Nanobody designs against a TusA family sulfurtransferase

Target, a bacterial TusA family sulfurtransferase: MTGKTAFDREVDCYGLWCPMPIVKASEEMTRMEAGSVLKIISTDSAAEEDFRAWSRKTGNAFLECTRDGELLEIYIRKGA

Starting nanobody, numbered sequentially along its chain: QVKLQQSGGGLVQPGGSLRLSCAASESIDDFLFEGWYRQAPGNQRELVATIREDGSTNYADSVKGRFTISRDNAKNTVYLQMNNLEPGDTAVYYCNLIMPGPGAGLNLYWGQGTQVTVSS

Predicted complex (target, then binder):
Amino acid sequence: MTGKTAFDREVDCYGLWCPMPIVKASEEMTRMEAGSVLKIISTDSAAEEDFRAWSRKTGNAFLECTRDGELLEIYIRKGA
Amino acid sequence: QVKLQQSGGGLVQPGGSLRLSCAASESIDDFLFEGWYRQAPGNQRELVATIREDGSTNYADSVKGRFTISRDNAKNTVYLQMNNLEPGDTAVYYCNLIMPGPGAGLNLYWGQGTQVTVSS
Repeated sequence: MTGKTAFDREVDCYGLWCPMPIVKASEEMTRMEAGSVLKIISTDSAAEEDFRAWSRKTGNAFLECTRDGELLEIYIRKGA
Repeated sequence: QVKLQQSGGGLVQPGGSLRLSCAASESIDDFLFEGWYRQAPGNQRELVATIREDGSTNYADSVKGRFTISRDNAKNTVYLQMNNLEPGDTAVYYCNLIMPGPGAGLNLYWGQGTQVTVSS
């Protein structure tokens, strides 16, 4: 059993598709400190690439994406 | 400040077509998503179609095969081509632009809305 990536907050984006996972995650991040980690739960197969693009454009760090069937667990560290 | 100006709505018979336009007031060089949403009386606003900066698109199941989102980069304008319209498509349609904002934020811009009415 590998350890799970640590996170400080979680946002549930089950059933949402672009751009809603990004919108919801961004709203949650406004309440987070720099350096904190957000875990996003998504069922949108495009979400990984959307979060990578969002991270590049905003300076947040894309840490990891794991898959369990249709379920994606995406971890982003909030930048400064 | 980006402003979005919509046009192209109106009254149409079932089976008809309309093209909605949404023009940005300035050149948009860096965005995450553009899209179209609609809201019928008594309902929540629903996502209809999106287009990414790389040109890839997604659609709500209810409009797949009938609606097409596209963008003219030179005109900073996004379009929604609506074919084979049904009474259930009657709604106010809103365009939306999502850009990166400060920190982990976003800058969201909305058009003023345009009415589409499909007479039964």

All structures and binding outcomes here are predictions, with no affinity measurements behind them.

1. Problem: The starting nanobody, the running best, takes G to A at position 103 and A to G at position 104. Is predicted binding stronger or weaker? Solution: Neither; about equal, so the edits are dropped. In CDR3, A104 packs against target M29, W54 and K78 and hydrogen-bonds through its backbone to target S26. Glycine gives up these contacts, and position 103 only grazes the target either way, so the A104 contacts seem dispensable.

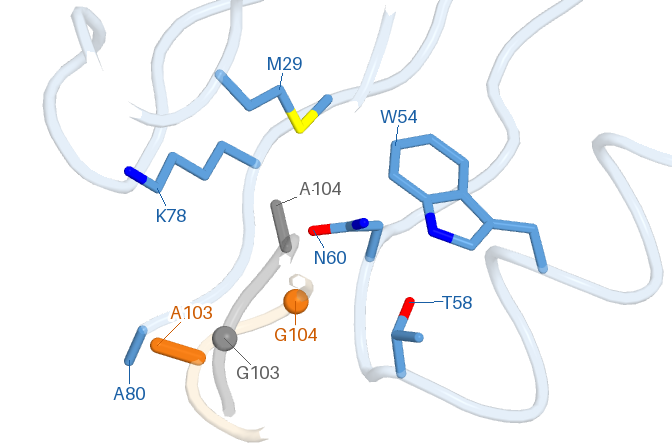
G103A and A104G near target M29, W54, T58 and K78, with old side chains gray, new ones orange and target residues blue. These views use one predicted model apiece and draw its polar contacts as dashes; only those that persist from model to model count as bonds in the text.

2. Problem: Do L to G at position 32 and I to L at position 98 compromise predicted binding? Solution: Yes, severely, and no reliable pose emerges. L32 in CDR1 lies against target W54 and K57, and I98 in CDR3 against target P19. Glycine removes a hydrophobic side chain and leucine moves a branch point; either could spoil the fit.

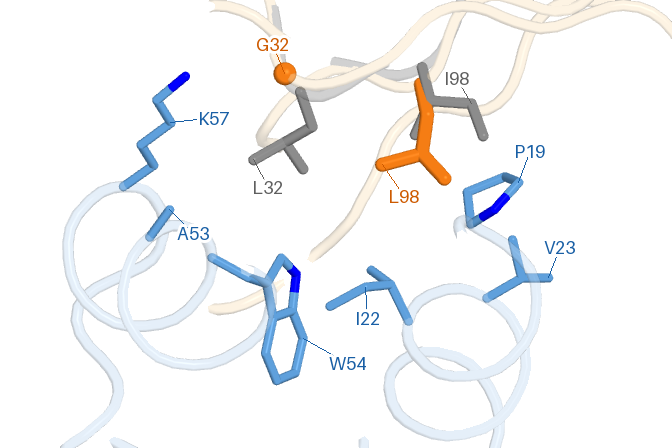
L32G and I98L near target P19, W54 and K57.

3. Problem: If the running best acquires L to Q at position 32 and R to I at position 52, which way would binding move? Solution: Sharply downward, most likely, with no dependable pose. R52 in CDR2 packs against target C18 and forms a salt bridge with target D50, which isoleucine cannot do. Glutamine also brings a polar group to the leucine's spot beside target W54.

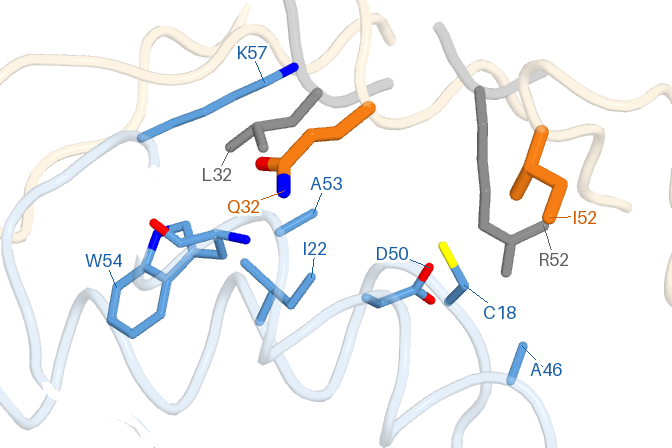
L32Q and R52I near target C18, D50, W54 and K57.

4. Problem: Is the design with P to N at position 100 and G to N at position 105 a predicted improvement? Solution: No, it's a large step backward. N100 keeps proline's contact with target K57 and position 105 stays marginal, but binder L32 loses target W54. Replacing a rigid proline and a flexible glycine may reshape CDR3 and disturb nearby packing.

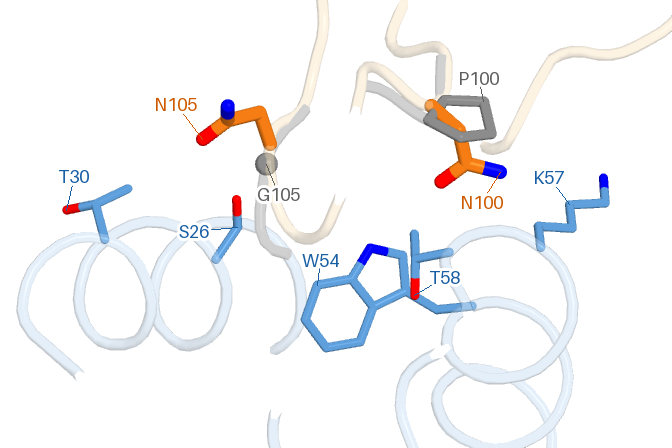
P100N and G105N near target S26, T30, W54 and K57.

5. Problem: Does the design with D to E at position 30 and R to K at position 52 gain or lose predicted affinity? Solution: It loses affinity. K52 retains target C18 and the salt bridge to target D50, but E30 in CDR1 only brushes target K57, which D30 bridges. Binder N58 also loses target C18. Both charges are conserved, so side-chain length and shape probably matter too.

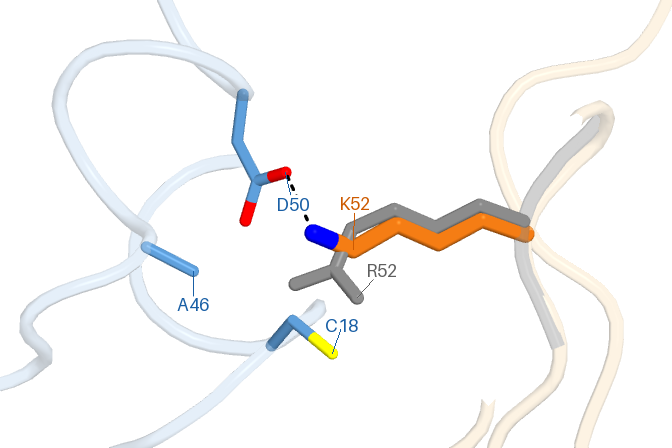
R52K near target C18, A46 and D50.

6. Problem: With I to V at position 28 and P to A at position 102, is predicted binding stronger or weaker? Solution: Neither, and the running best stays. These CDR1 and CDR3 positions have no lasting target contact before or after, which probably explains the tolerance.

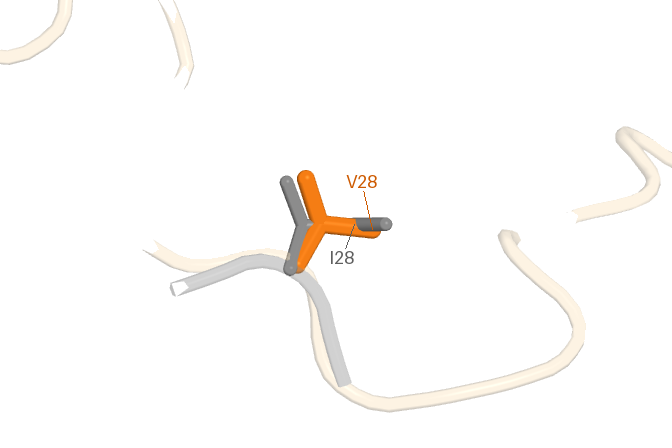
I28V, with no target residue close enough to draw.

7. Problem: Do F to R at position 33 and I to L at position 98 compromise predicted binding? Solution: Yes, badly; the complex has no trustworthy pose. F33 in CDR1 packs against target C18, P19, I22 and D50, and I98 shares that proline. A charged arginine plausibly suits this largely nonpolar patch poorly, though the leucine may contribute.

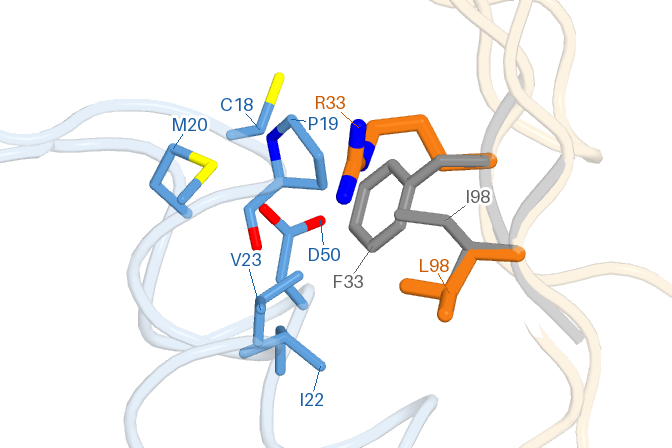
F33R and I98L laid onto the running best's pose, near target C18, P19, I22 and D50.

8. Problem: Given D to S at position 54, M to A at position 99 and A to P at position 104, which way would binding move? Solution: Probably nowhere, so none is kept. Binder positions 54 and 99 make no steady contact. P104 preserves alanine's contacts with target S26, M29 and K78, losing only target W54, apparently at little cost.

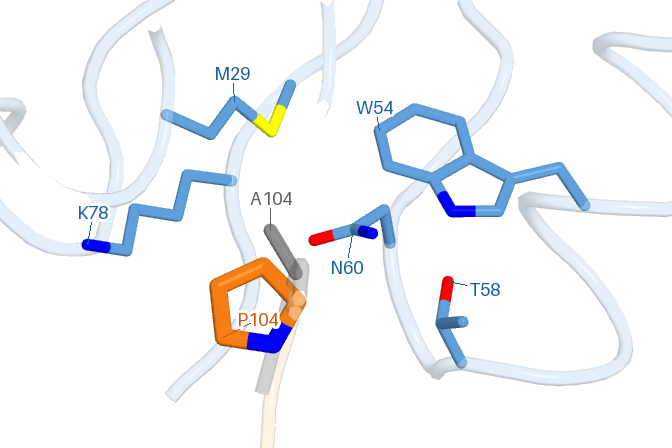
A104P near target M29, W54 and K78.

9. Problem: Is the design with R to F at position 52, I to D at position 98 and P to V at position 100 a predicted improvement? Solution: No, it's far worse, and its placement is uncertain. Phenylalanine cannot bridge to target D50, aspartate brings charge to the nonpolar target P19, and valine loosens the backbone beside target K57. Their shares cannot be separated.

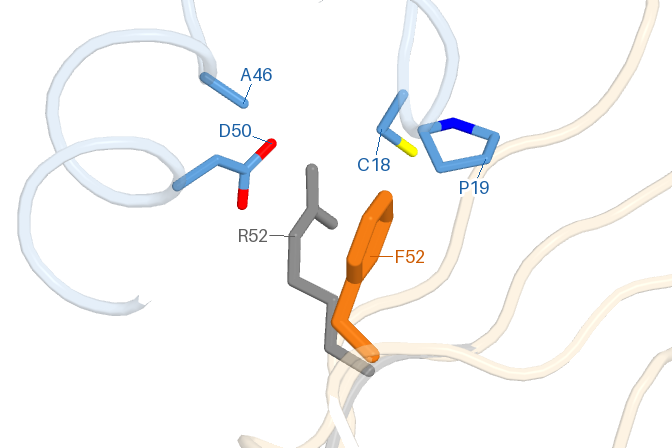
R52F laid onto the running best's pose, near target C18, P19 and D50.

10. Problem: Does the design with R to P at position 52 and L to Y at position 106 gain or lose predicted affinity? Solution: It loses a great deal, and no convincing pose remains. Proline removes the charge facing target D50 and may distort CDR2. L106 in CDR3 rests on target I22, V23 and S26, a helix surface where tyrosine may be too bulky.

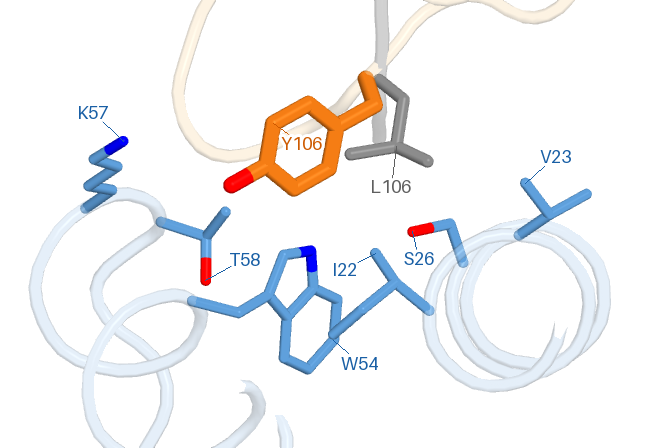
L106Y near target I22, V23 and S26.

11. Problem: With D to Y at position 30, F to I at position 33 and I to L at position 98, is predicted binding stronger or weaker? Solution: Much weaker, without a settled pose. The edits remove an acid paired with target K57 and reshape both side chains that meet target P19. L98 has appeared only alongside other interface edits, so its own cost is unknown.

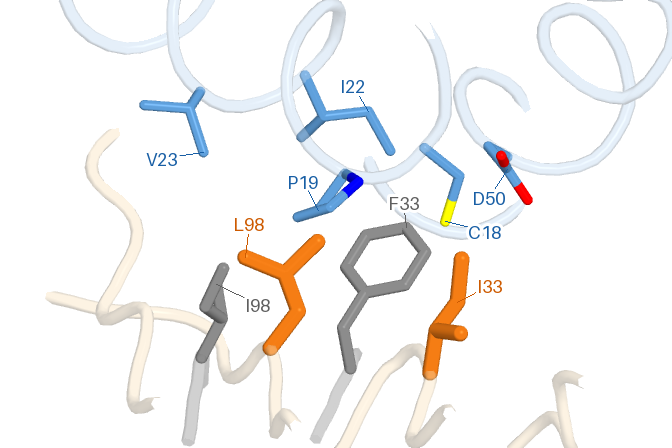
F33I and I98L near target C18, P19, I22 and D50.

12. Problem: Do N to S at position 58 and A to G at position 104 compromise predicted binding? Solution: They don't; they strengthen it, making this the running best. S58 in CDR2 keeps target W17 but releases target C18, and G104 only skims the surface. Meanwhile binder T50 gains target P19, and the binder's L106 backbone hydrogen-bonds to target S26. Smaller side chains may let the nanobody settle better. G104 brought no gain when paired with A103, so the serine or the combination may be responsible.

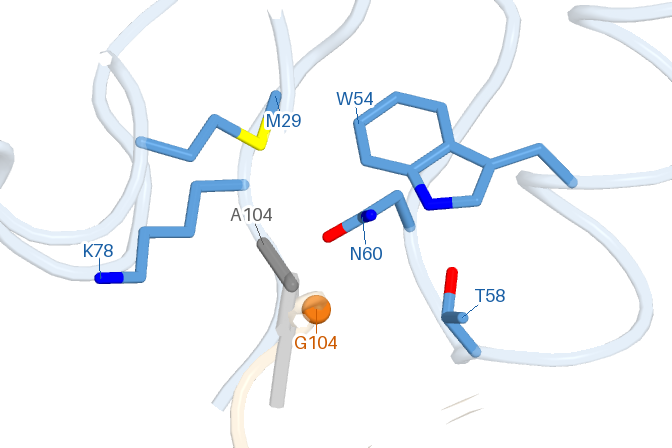
A104G near target M29, W54, T58 and K78.

13. Problem: If the running best acquires R to I at position 52 and Y to W at position 59, which way would binding move? Solution: Steeply downward, most likely, with no credible pose. Y59 in CDR2 hardly reaches target W17, whereas R52 holds target C18 and D50. Losing the salt bridge is the likelier cause, though it is not isolated.

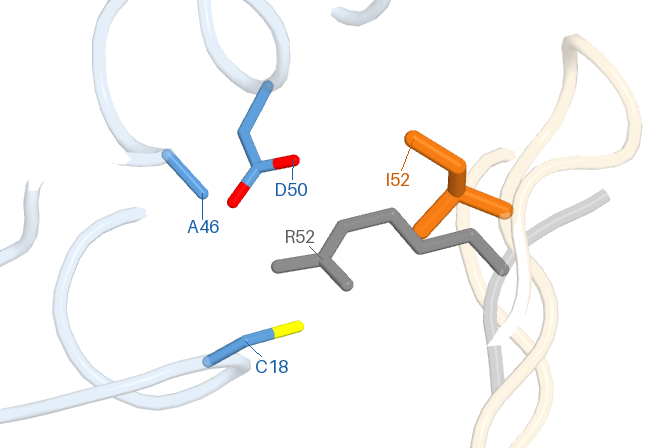
R52I near target C18, A46 and D50.

14. Problem: Is the design with T to F at position 50, D to S at position 54 and G to A at position 103 a predicted improvement? Solution: Yes, and all three edits carry forward. F50 in CDR2 gives up threonine's hydrogen bond to the target C18 backbone but still packs against target C18 and P19, and binder S58 regains that cysteine. Binder S54 makes no steady contact and A103 stays peripheral. An aromatic ring may cover this nonpolar loop better, though the gain belongs to the trio.

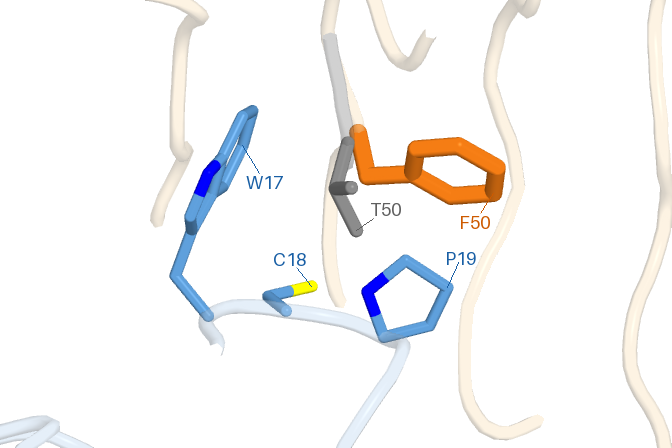
T50F near target W17, C18 and P19.

15. Problem: Does the design with F to L at position 33 and S to T at position 58 gain or lose predicted affinity? Solution: It loses heavily. L33 keeps target C18, P19 and I22 but misses target D50, and binder T58 loses target W17. Binder Y37 picks up target P19, but binder R52 stops packing against target C18 and D50, and binder A60 leaves target W17. Modest shape changes seem to unseat several neighbors.

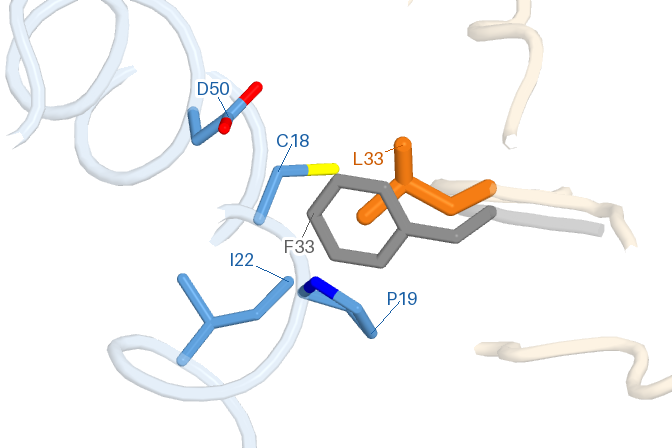
F33L near target C18, P19, I22 and D50.

16. Problem: With R to F at position 52, A to Q at position 103 and G to L at position 104, is predicted binding stronger or weaker? Solution: Far weaker, and the pose is unresolved. The salt bridge to target D50 is again impossible. Larger side chains may also crowd the CDR3 tip, where A103 and G104 lightly touch target M29 and its surroundings.

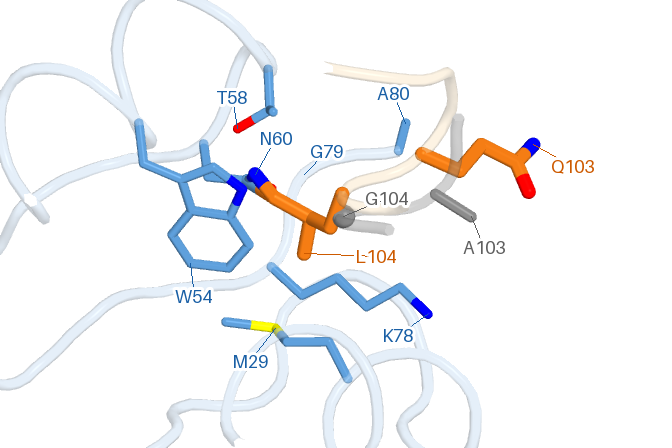
A103Q and G104L near target M29, W54, T58 and K78.

17. Problem: Do P to Y at position 102 and G to A at position 105 compromise predicted binding? Solution: No, they strengthen it, and both are kept. Y102 now grazes target T58 and A105 remains marginal, while binder S58 loses target C18. The gain may come from a reshaped CDR3: binder A103 forms a backbone-to-backbone hydrogen bond with target T58, and the binder's G104 backbone bonds to target W54 and T58.

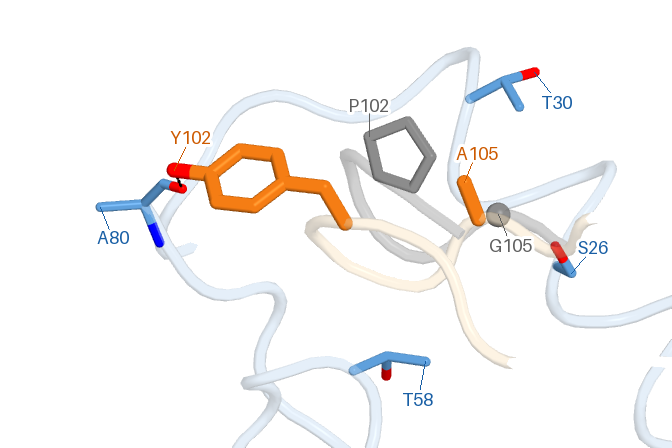
P102Y and G105A near target S26, T30 and T58.

The overall best is design 17, predicted to bind far better than the start, with a confidently modelled interface: QVKLQQSGGGLVQPGGSLRLSCAASESIDDFLFEGWYRQAPGNQRELVAFIRESGSTSYADSVKGRFTISRDNAKNTVYLQMNNLEPGDTAVYYCNLIMPGYAGALNLYWGQGTQVTVSS

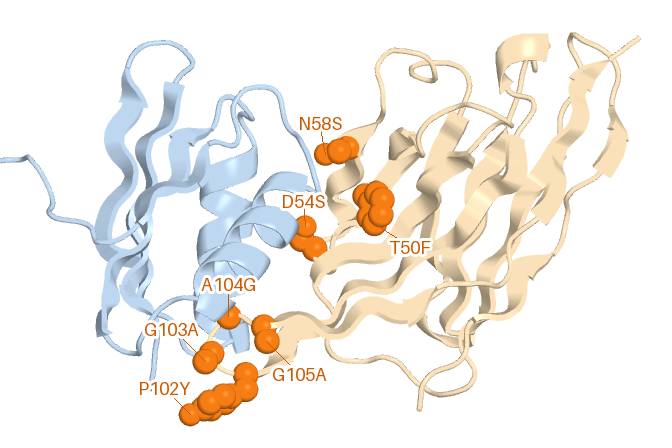
The final complex, with the target pale blue, the binder pale orange and side chains that differ from the start as orange spheres.

The predictions favor hydrophobic cover for the target's W17, C18 and P19 loop, supplied by binder F33, L47, F50, A60 and I98, with a small serine at binder position 58. Along the target's helices, they favor binder L32 against W54 and L106 against I22, V23 and S26. Charges should be complementary: binder R52 for target D50, and binder D30 and E53 for target K57, which binder P100 also packs against. At the CDR3 tip, they favor small residues at positions 103 to 105, allowing backbone hydrogen bonds to target S26, W54 and T58.

They disfavor replacing binder L32, F33, R52 or I98, and putting larger side chains such as Q, L and N at positions 103, 104 and 105, respectively. Every design with such an edit is predicted to bind worse, though each carries other edits as well.